# Side-chain substitutions in a minibinder for an acyl-CoA thioesterase

The target is an acyl-CoA thioesterase from Actinomycetes, possibly a single domain of it: MPSFDLPHLVGFEETNLVGNVYFVNYFRWQGRCREMFLKEKAPGVLDEIAHDLKLFTIKCECEYFAEVTAFDQLSIRMSLVDLTQTQIEFQFAYVKIDEKDETEHLIARGRQRVACMRGDGEQAKPARVPECLRQALEPYKAA

The starting design is an 87-residue minibinder: GKIHDDVVTVDVDGRRLALRIRTDLRRVPDPEEPGGTIWAITRTIVAEAADSDNPSLEDLAPFAPYDMADLLEEAGFDEYLERLRRE

Predicted starting complex, target first:
């Protein structure tokens, strides 16, 4: 399945008192992956965001299969699962890469639904997904 | 089934956002064993404007600059509070 991959080494600050990752960080990693995707694959969207485009996260979800601790090496893999006129839905695979033999273990799976909006402040309204973003997302369609 | 359902409110620049957080225990396909299943904890967060009787997507625009994780942390919802409830 084609994906945009973000490597991430888990830090101490991302763990709770018992050593496990705070669940909110899984959602923070979704946002980071999206930010890096925009920067690397759709930089024209960043110019639009600087003007009046807004990407609002309506809903996010994460399923947790295994615990993650500090210094685990992750690959966070983002795919496109739905693209409408005004909304985008992403899927995320959180993959732990074993330090010893580089085998991969799926430790969590996520989803995020984003609405495109335009306008200033309280006047913002739903807007079409920009063409440059639509084109950048096309190679990442899930099968 | 559903383990936990909560609503936390965040105030940003005088506007209130409700975050509906649902924790489920679900039987899902096993990523390591084709055809098998495992139990997984699922957390789903949905944003809704709190200051409107009939909220719409447009009411969420003021919150667009903020990451969902930042909003959750601002609301004080985390794994520690949930663990305390189970104990």
């Amino acid at each position: 399945m084609p994906s945009f991959d973000l490597p991430h080494l888990v830090g101490f600050e991302e763990t709770n008192l018992v050593g496990n990752v705070y669940f909110v960080n899984y959602f923070r990693w979704q946002g980071r992956c999206r930010e890096m995707f925009l920067k690397e694959k759709a930089p024209g969207v960043l110019d639009e965001i600087a003007h009046d485009l807004k990407l609002f996260t309506i809903k996010c979800e994460c399923e947790y299969f295994a615990e993650v601790t500090a210094f685990d090496q992750l690959s966070i893999r983002m795919s496109l699962v739905d693209l409408t006129q005004t909304q985008i839905e992403f899927q995320f695979a959180y993959v732990k890469i074993d330090e010893k033999d580089e085998t991969e273990h799926l430790i969590a799976r996520g989803r995020q639904r984003v609405a495109c909006m335009r306008g200033d402040g309280e006047q913002a309204k739903p807007a079409r997904v920009p063409e440059c973003l639509r084109q950048a997302l096309e190679p990442y369609k899930a099968a | 089934g559903k383990i936990h359902d909560d609503v936390v409110t965040v105030d940003v620049d005088g506007r209130r956002l409700a975050l509906r957080i649902r924790t489920d225990l679900r039987r899902v396909p096993d990523p390591e064993e084709p055809g098998g299943t495992i139990w997984a904890i699922t957390r789903t967060i949905v944003a809704e404007a709190a200051d409107s009787d009939n909220p719409s997507l447009e009411d969420l625009a003021p919150f667009a600059p903020y990451d969902m994780a930042d909003l959750l942390e601002e609301a004080g919802f985390d794994e520690y509070l949930e663990r305390l409830r189970r104990e």

The binder's third strand pairs with a target strand through backbone hydrogen bonds to I58, C60, C62 and Y64. Its helices meet the target's helical F23, V24 and R28, along with a patch around F56 and M117. All structures and binding changes here are a computer model's predictions, not measurements. Every substitution is in the binder, and each variant is compared with the baseline, the best design so far.

## E32I and E79A

Loop residue E32 grazes the target's E104, H105 and L106, while helical E79 has no lasting contact. What happens when both become nonpolar?

The variant comes out level in the prediction and is set aside. Neither new residue engages the target, so these acids seem to contribute little.

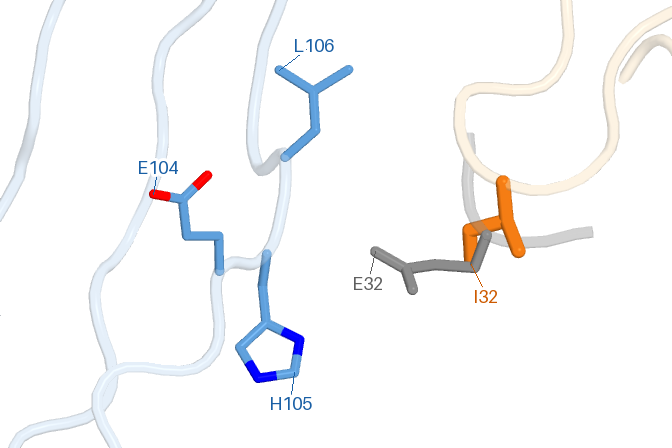
E32I beside the target's E104, H105 and L106, with the old side chain gray, the new one orange and target residues blue. In every panel, a dashed line is a polar contact in that particular model; the text counts only contacts that most of the models share.

## R15K and V46Q

R15 forms a salt bridge with the target's E122, and V46 rests against the target's K59. How do lysine and glutamine compare?

The prediction finds little difference, and the baseline stays. K15 keeps the bridge and Q46 still meets K59, so each apparently does its predecessor's job.

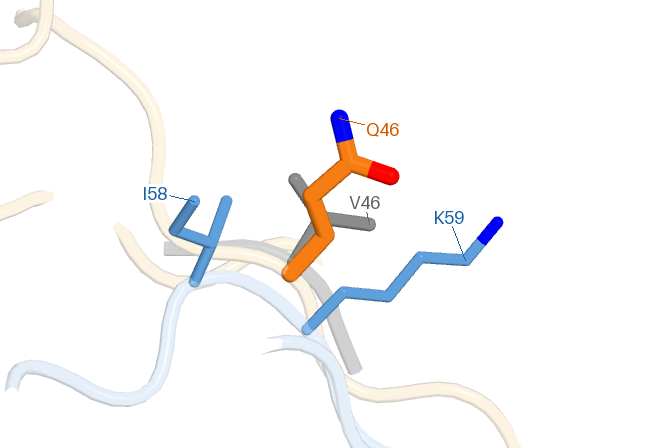
V46Q with the target's I58 and K59.

## R43I

R43, on the pairing strand, lies against the target's F23 and Y64 and shares a backbone hydrogen bond with its C62. What does isoleucine do here?

It comes out ahead in the prediction and enters the baseline. I43 keeps those contacts and adds the target's F27. A branched hydrocarbon probably suits this aromatic cluster better than a charged side chain, and isoleucine also favors strands. Nearby, the binder's T44 gains a hydrogen bond to the target's E61.

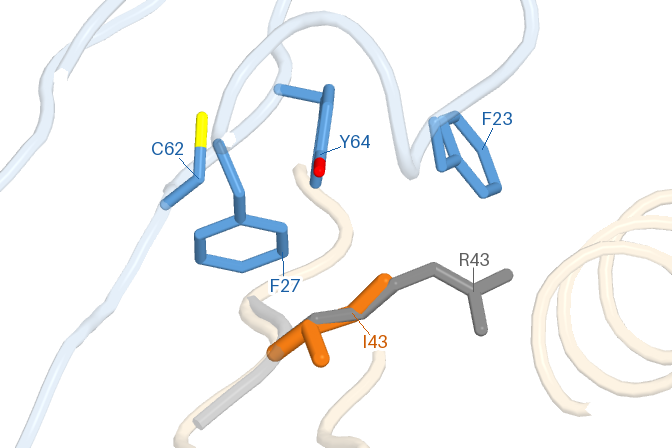
R43I with the target's F23, F27, C62 and Y64.

## R26I and I43R

In this baseline, R26 makes a salt bridge with the target's E63, and I43 touches the target's F23, F27 and Y64. What if the two residue types trade places?

The swap falls behind in the prediction and is dropped. I26 only brushes E63, and R43 loses F27. This fits the earlier preference for isoleucine at 43, though the missing bridge may also count.

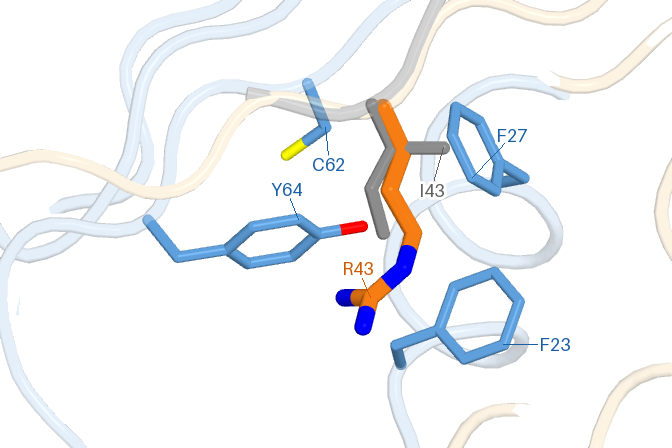
I43R with the target's F23, F27, C62 and Y64.

## M68K and R85K

M68 sits against the target's T57 and C60. R85 touches the target's F23, bridges to its E67 and hydrogen-bonds to its V21 backbone. How does lysine fare at both positions?

This variant comes out behind in the prediction, leaving the baseline in place. K68 trades its partners for the target's F56, and K85 loses the V21 bond. Either putting a charge in methionine's place or giving up arginine's extra hydrogen-bond donors could be responsible.

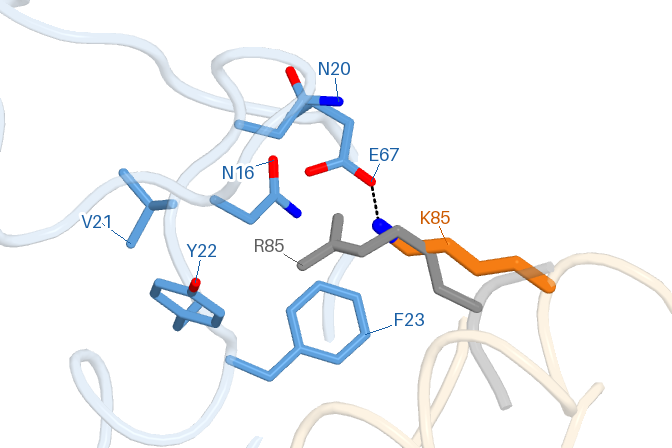
R85K with nearby target residues, including V21, F23 and E67.

## I45Y and L57A

I45 contacts the target's F27 and C60, while L57 contacts its A115, M117 and P126. What follows from enlarging one and shrinking the other?

The two designs finish about even in the prediction, so neither substitution is kept. Y45 retains C60 but loses F27, and A57 merely skims the target's M117 and A124. New contacts elsewhere, such as the binder's A69 with F27, may compensate.

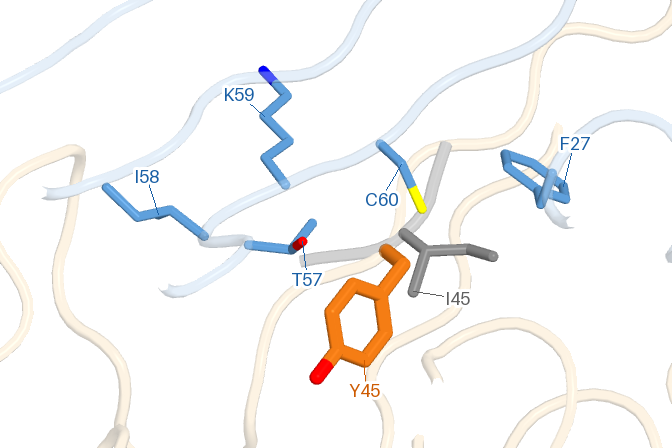
I45Y with the target's F27 and T57 through C60.

## A61L

A61, in the binder's first helix, touches the target's A124. Does a larger nonpolar side chain change anything?

The predicted standing hardly moves, and alanine stays. L61 reaches the target's M117 as well as A124, so there seems to be room here but little reward for filling it.

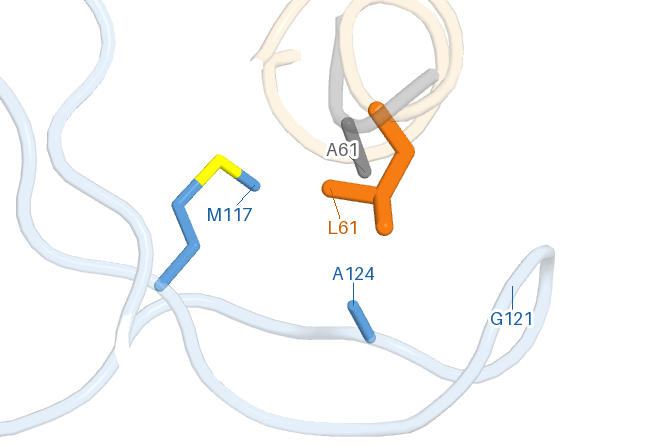
A61L with the target's M117, G121 and A124.

## T42Y

T42 lies against the target's E61 on the paired strands. What does tyrosine make of this position?

It comes out level in the prediction and is not adopted. Y42 hydrogen-bonds to E61 and also touches the target's E63, but the binder's T44 loses its own bond to E61. One interaction may simply replace the other.

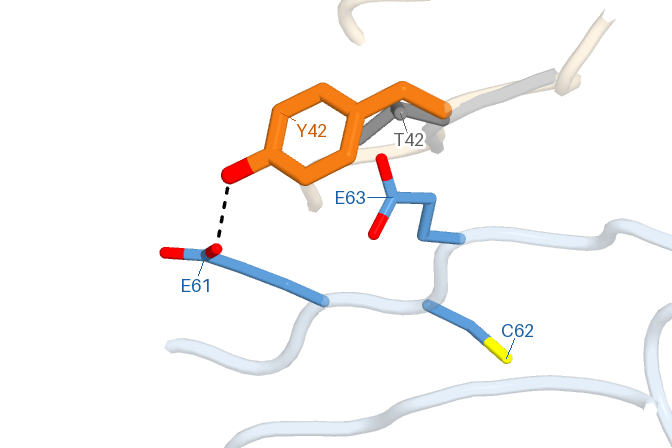
T42Y with the target's E61, C62 and E63.

## E32K

In the current baseline, E32 touches and hydrogen-bonds to the target's H105. What is the effect of reversing its charge?

The prediction puts the variant neither ahead nor behind, and E32 remains. K32 loses H105 and sits near the like-charged K96 of the target. A flexible, water-exposed loop could absorb such a mismatch, consistent with the earlier tolerance of isoleucine.

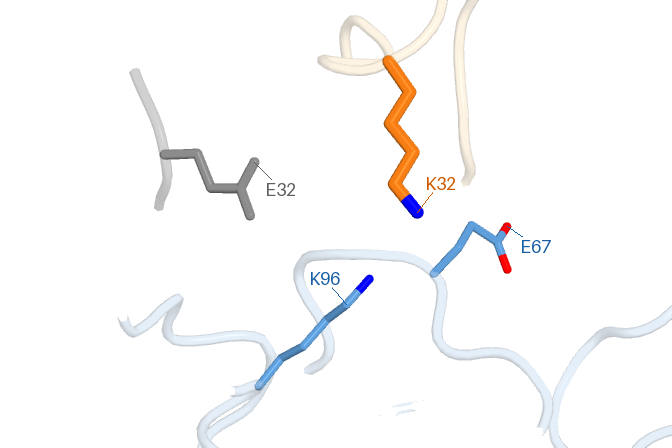
E32K with the target's E67 and K96, the old binder being superimposed on the new pose.

## T44I and L57Q

T44 touches the target's K59 and hydrogen-bonds to its E61, while L57 meets its A115, M117 and P126. What if the polar position turns nonpolar, and the nonpolar one polar?

The result is a near tie in the prediction, and the baseline holds. I44 touches E61 without a hydrogen bond, while Q57 exchanges leucine's contacts for a bond to the target's Q87. A loss and a gain may cancel, but the pair cannot establish that.

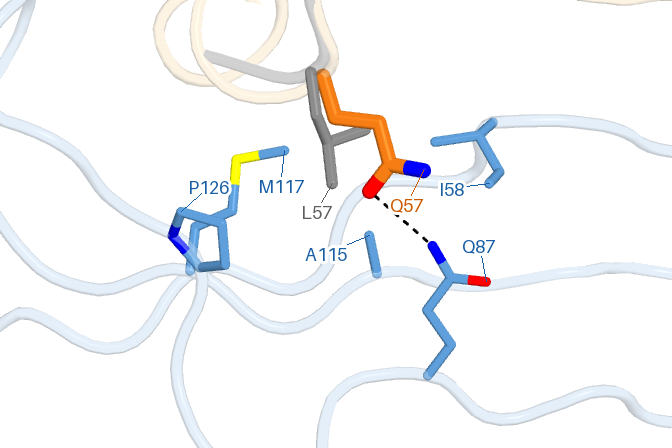
L57Q with the target's I58, Q87, A115, M117 and P126.

## T42Q and A47N

T42 contacts the target's E61. A47 touches the target's F56 and pairs with its I58 backbone. How do amide side chains fare here?

They come out behind in the prediction and are discarded. Q42 shifts to the target's E63, and N47 keeps the backbone bond but loses F56. The binder's R15 salt bridge and T44 hydrogen bond also disappear. Asparagine may be too polar beside F56, though its share of the loss is unknown.

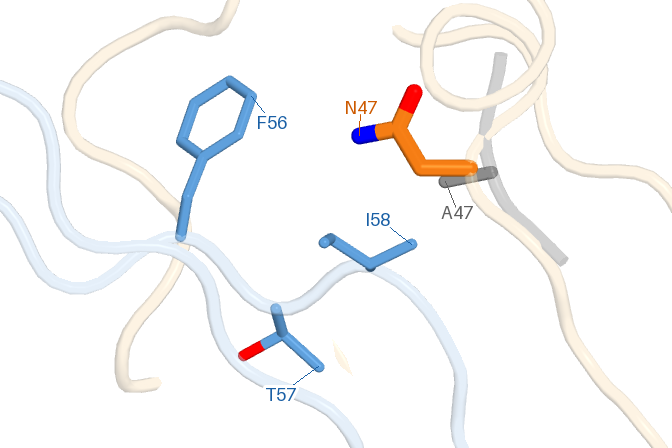
A47N with the target's F56, T57 and I58.

## I41K and D78E

I41 touches the target's F23 and Y64 and pairs with the Y64 backbone. D78, in the third helix, touches the target's V24. What do lysine and a longer acid bring?

Together they come out far ahead in the prediction, and both join the baseline. K41 keeps F23 and the backbone bond but gives up the side-chain contact with Y64. E78 touches the target's Y22 and V24 and hydrogen-bonds to the backbone of F23 and V24. The extra methylene plausibly lets the carboxylate reach free NH groups at the start of that helix, although neither substitution is tested alone.

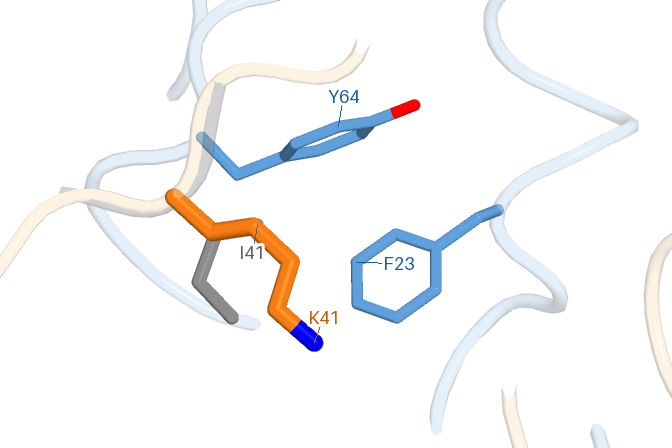
I41K with the target's F23 and Y64.

## D5E

D5, on the binder's first strand, makes no persistent contact with the target. What does lengthening this acid do?

The variant runs level in the prediction, so D5 stays. E5 also makes no contact, which presumably explains the indifference.

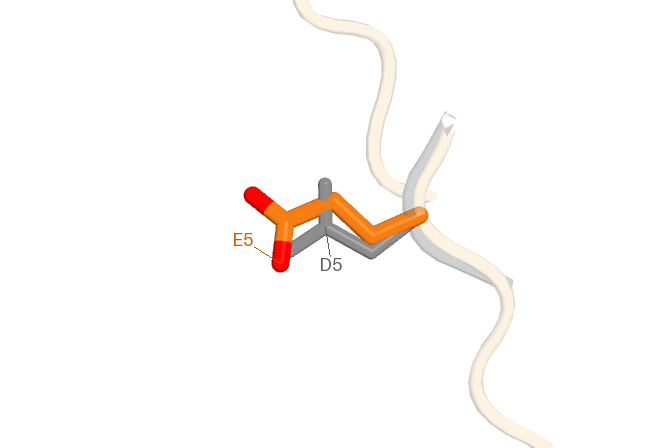
D5E, with no target residue close enough to be drawn.

## K41I and A75F

K41 touches the target's F23 and pairs with its Y64 backbone, while A75 stays clear of the target. How does a more hydrophobic pair perform?

It lands behind in the prediction and is not kept. I41 exchanges F23 for side-chain contact with Y64, and F75 finds no target partner. Since E78 is still present, lysine at 41 may matter in its own right, but the bulky F75 could instead be disturbing the binder.

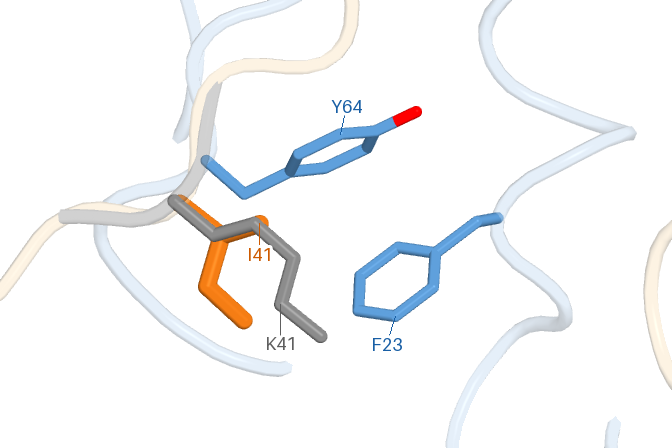
K41I with the target's F23 and Y64.

## T44I

T44 lies against the target's K59 and E61 and hydrogen-bonds to the latter. What does isoleucine do when it is the only substitution?

It comes out behind in the prediction, and threonine stays. I44 still touches E61 but loses the bond and K59. A hydroxyl probably suits these charged neighbors better than a methyl-tipped branch. The earlier tie involved L57Q and a different baseline, either of which could have masked the cost.

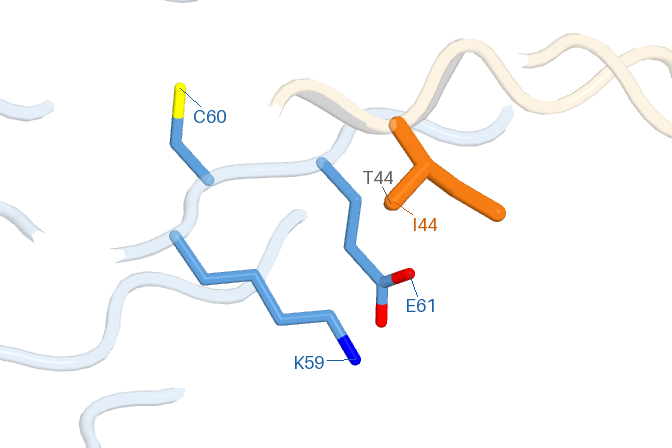
T44I with the target's K59, C60 and E61.

## A69V and E87Q

A69 sits against the target's R28, and the terminal E87 has no regular partner on the target. What comes of valine and glutamine here?

The variant ends up behind in the prediction and is dropped. V69 adds the target's F27, but the binder's L72 loses both V24 and F27 of the target. Q87 remains out of contact. Valine, bulkier and less suited to helices, may displace its neighbor, though its effect is not isolated.

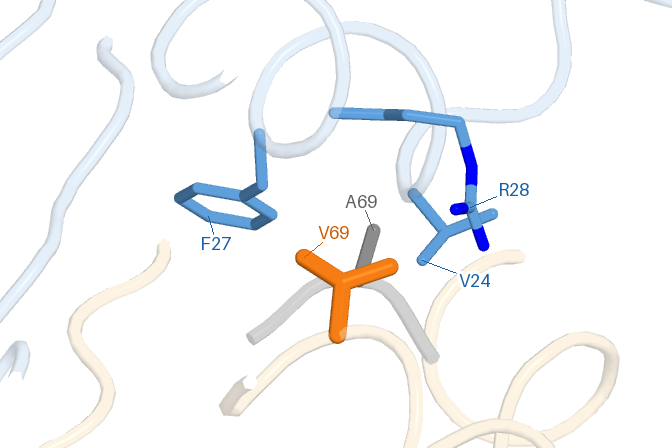
A69V with the target's V24, F27 and R28.

## L81A

L81, in the third helix, rests on the target's F23. How does trimming it to alanine turn out?

Alanine comes out behind in the prediction, so leucine is retained. A81 still touches F23 and some contacts appear elsewhere, so the contacts alone do not explain the result. Leucine may cover the ring more fully or support the binder's own core.

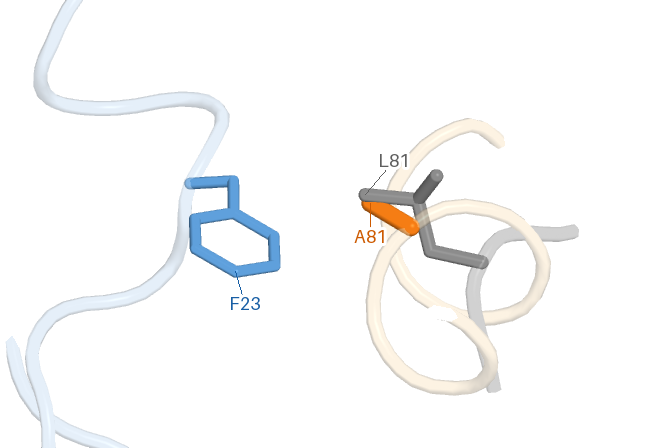
L81A with the target's F23.

## E58A and D67Q

E58 lies against the target's K125 and P126, while D67 grazes its R28 and G31. What happens when both charges are removed?

The prediction shows roughly a draw, and the baseline stands. A58 has only faint contact with the target's M117 and A124, and the binder's R15 loses its salt bridge. Q67 gains a hydrogen bond to the target's E35, which may offset those losses.

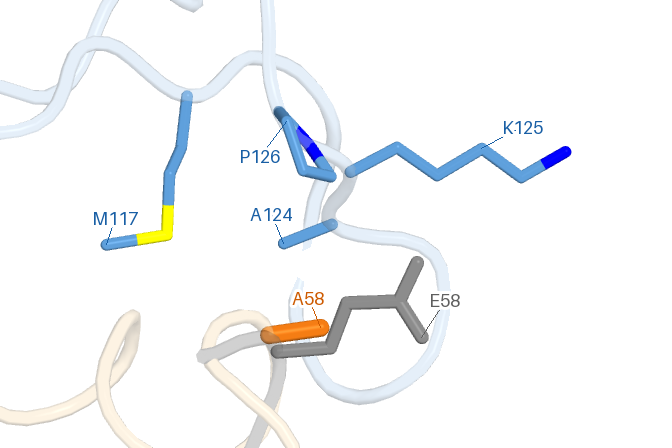
E58A with the target's M117, A124, K125 and P126.

## The resulting design

The best design carries I41K, R43I and D78E: GKIHDDVVTVDVDGRRLALRIRTDLRRVPDPEEPGGTIWAKTITIVAEAADSDNPSLEDLAPFAPYDMADLLEEAGFEEYLERLRRE

It comes out far ahead of the starting design in the prediction, with a confidently modelled interface.

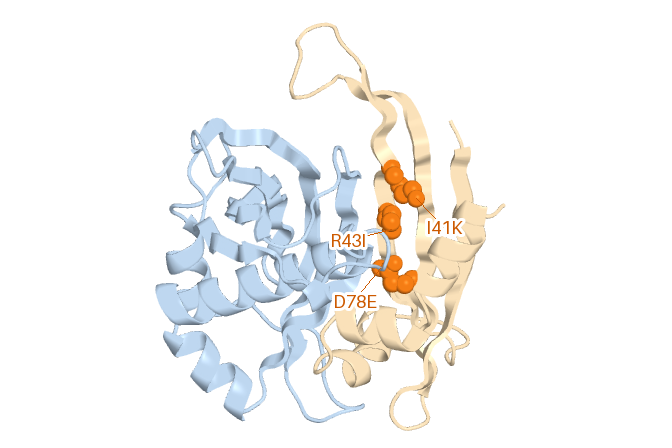
The final complex, with the target pale blue, the binder pale orange and side chains that differ from the start as orange spheres.

## What this target wants from a binder

The predictions favor a strand whose positions 41, 43, 45 and 47 pair with the target's backbone, backed by helices that cover the target's F23, V24 and F27. The clearest single preferences are isoleucine over arginine at binder position 43, among the aromatic rings; threonine over isoleucine at 44, beside the target's K59 and E61; and leucine over alanine at 81, against F23.

The largest predicted gain comes from K41 together with E78, whose carboxylate reaches the target's F23 and V24 backbone, so these are best kept as a pair. The binder's D70 and E73 form salt bridges with the target's R28, and its L60, F63 and A64 surround the target's F56, although no variant tests those positions.

The predictions argue more tentatively against lysine at 68 and 85, amides at 42 and 47, valine at 69 and phenylalanine at 75, since each comes with a second substitution. Binder positions 5, 32 and 61 tolerate the changes tried without predicted benefit. An added contact is therefore no guarantee of tighter predicted binding, and the modelled gains cluster around the target's F23.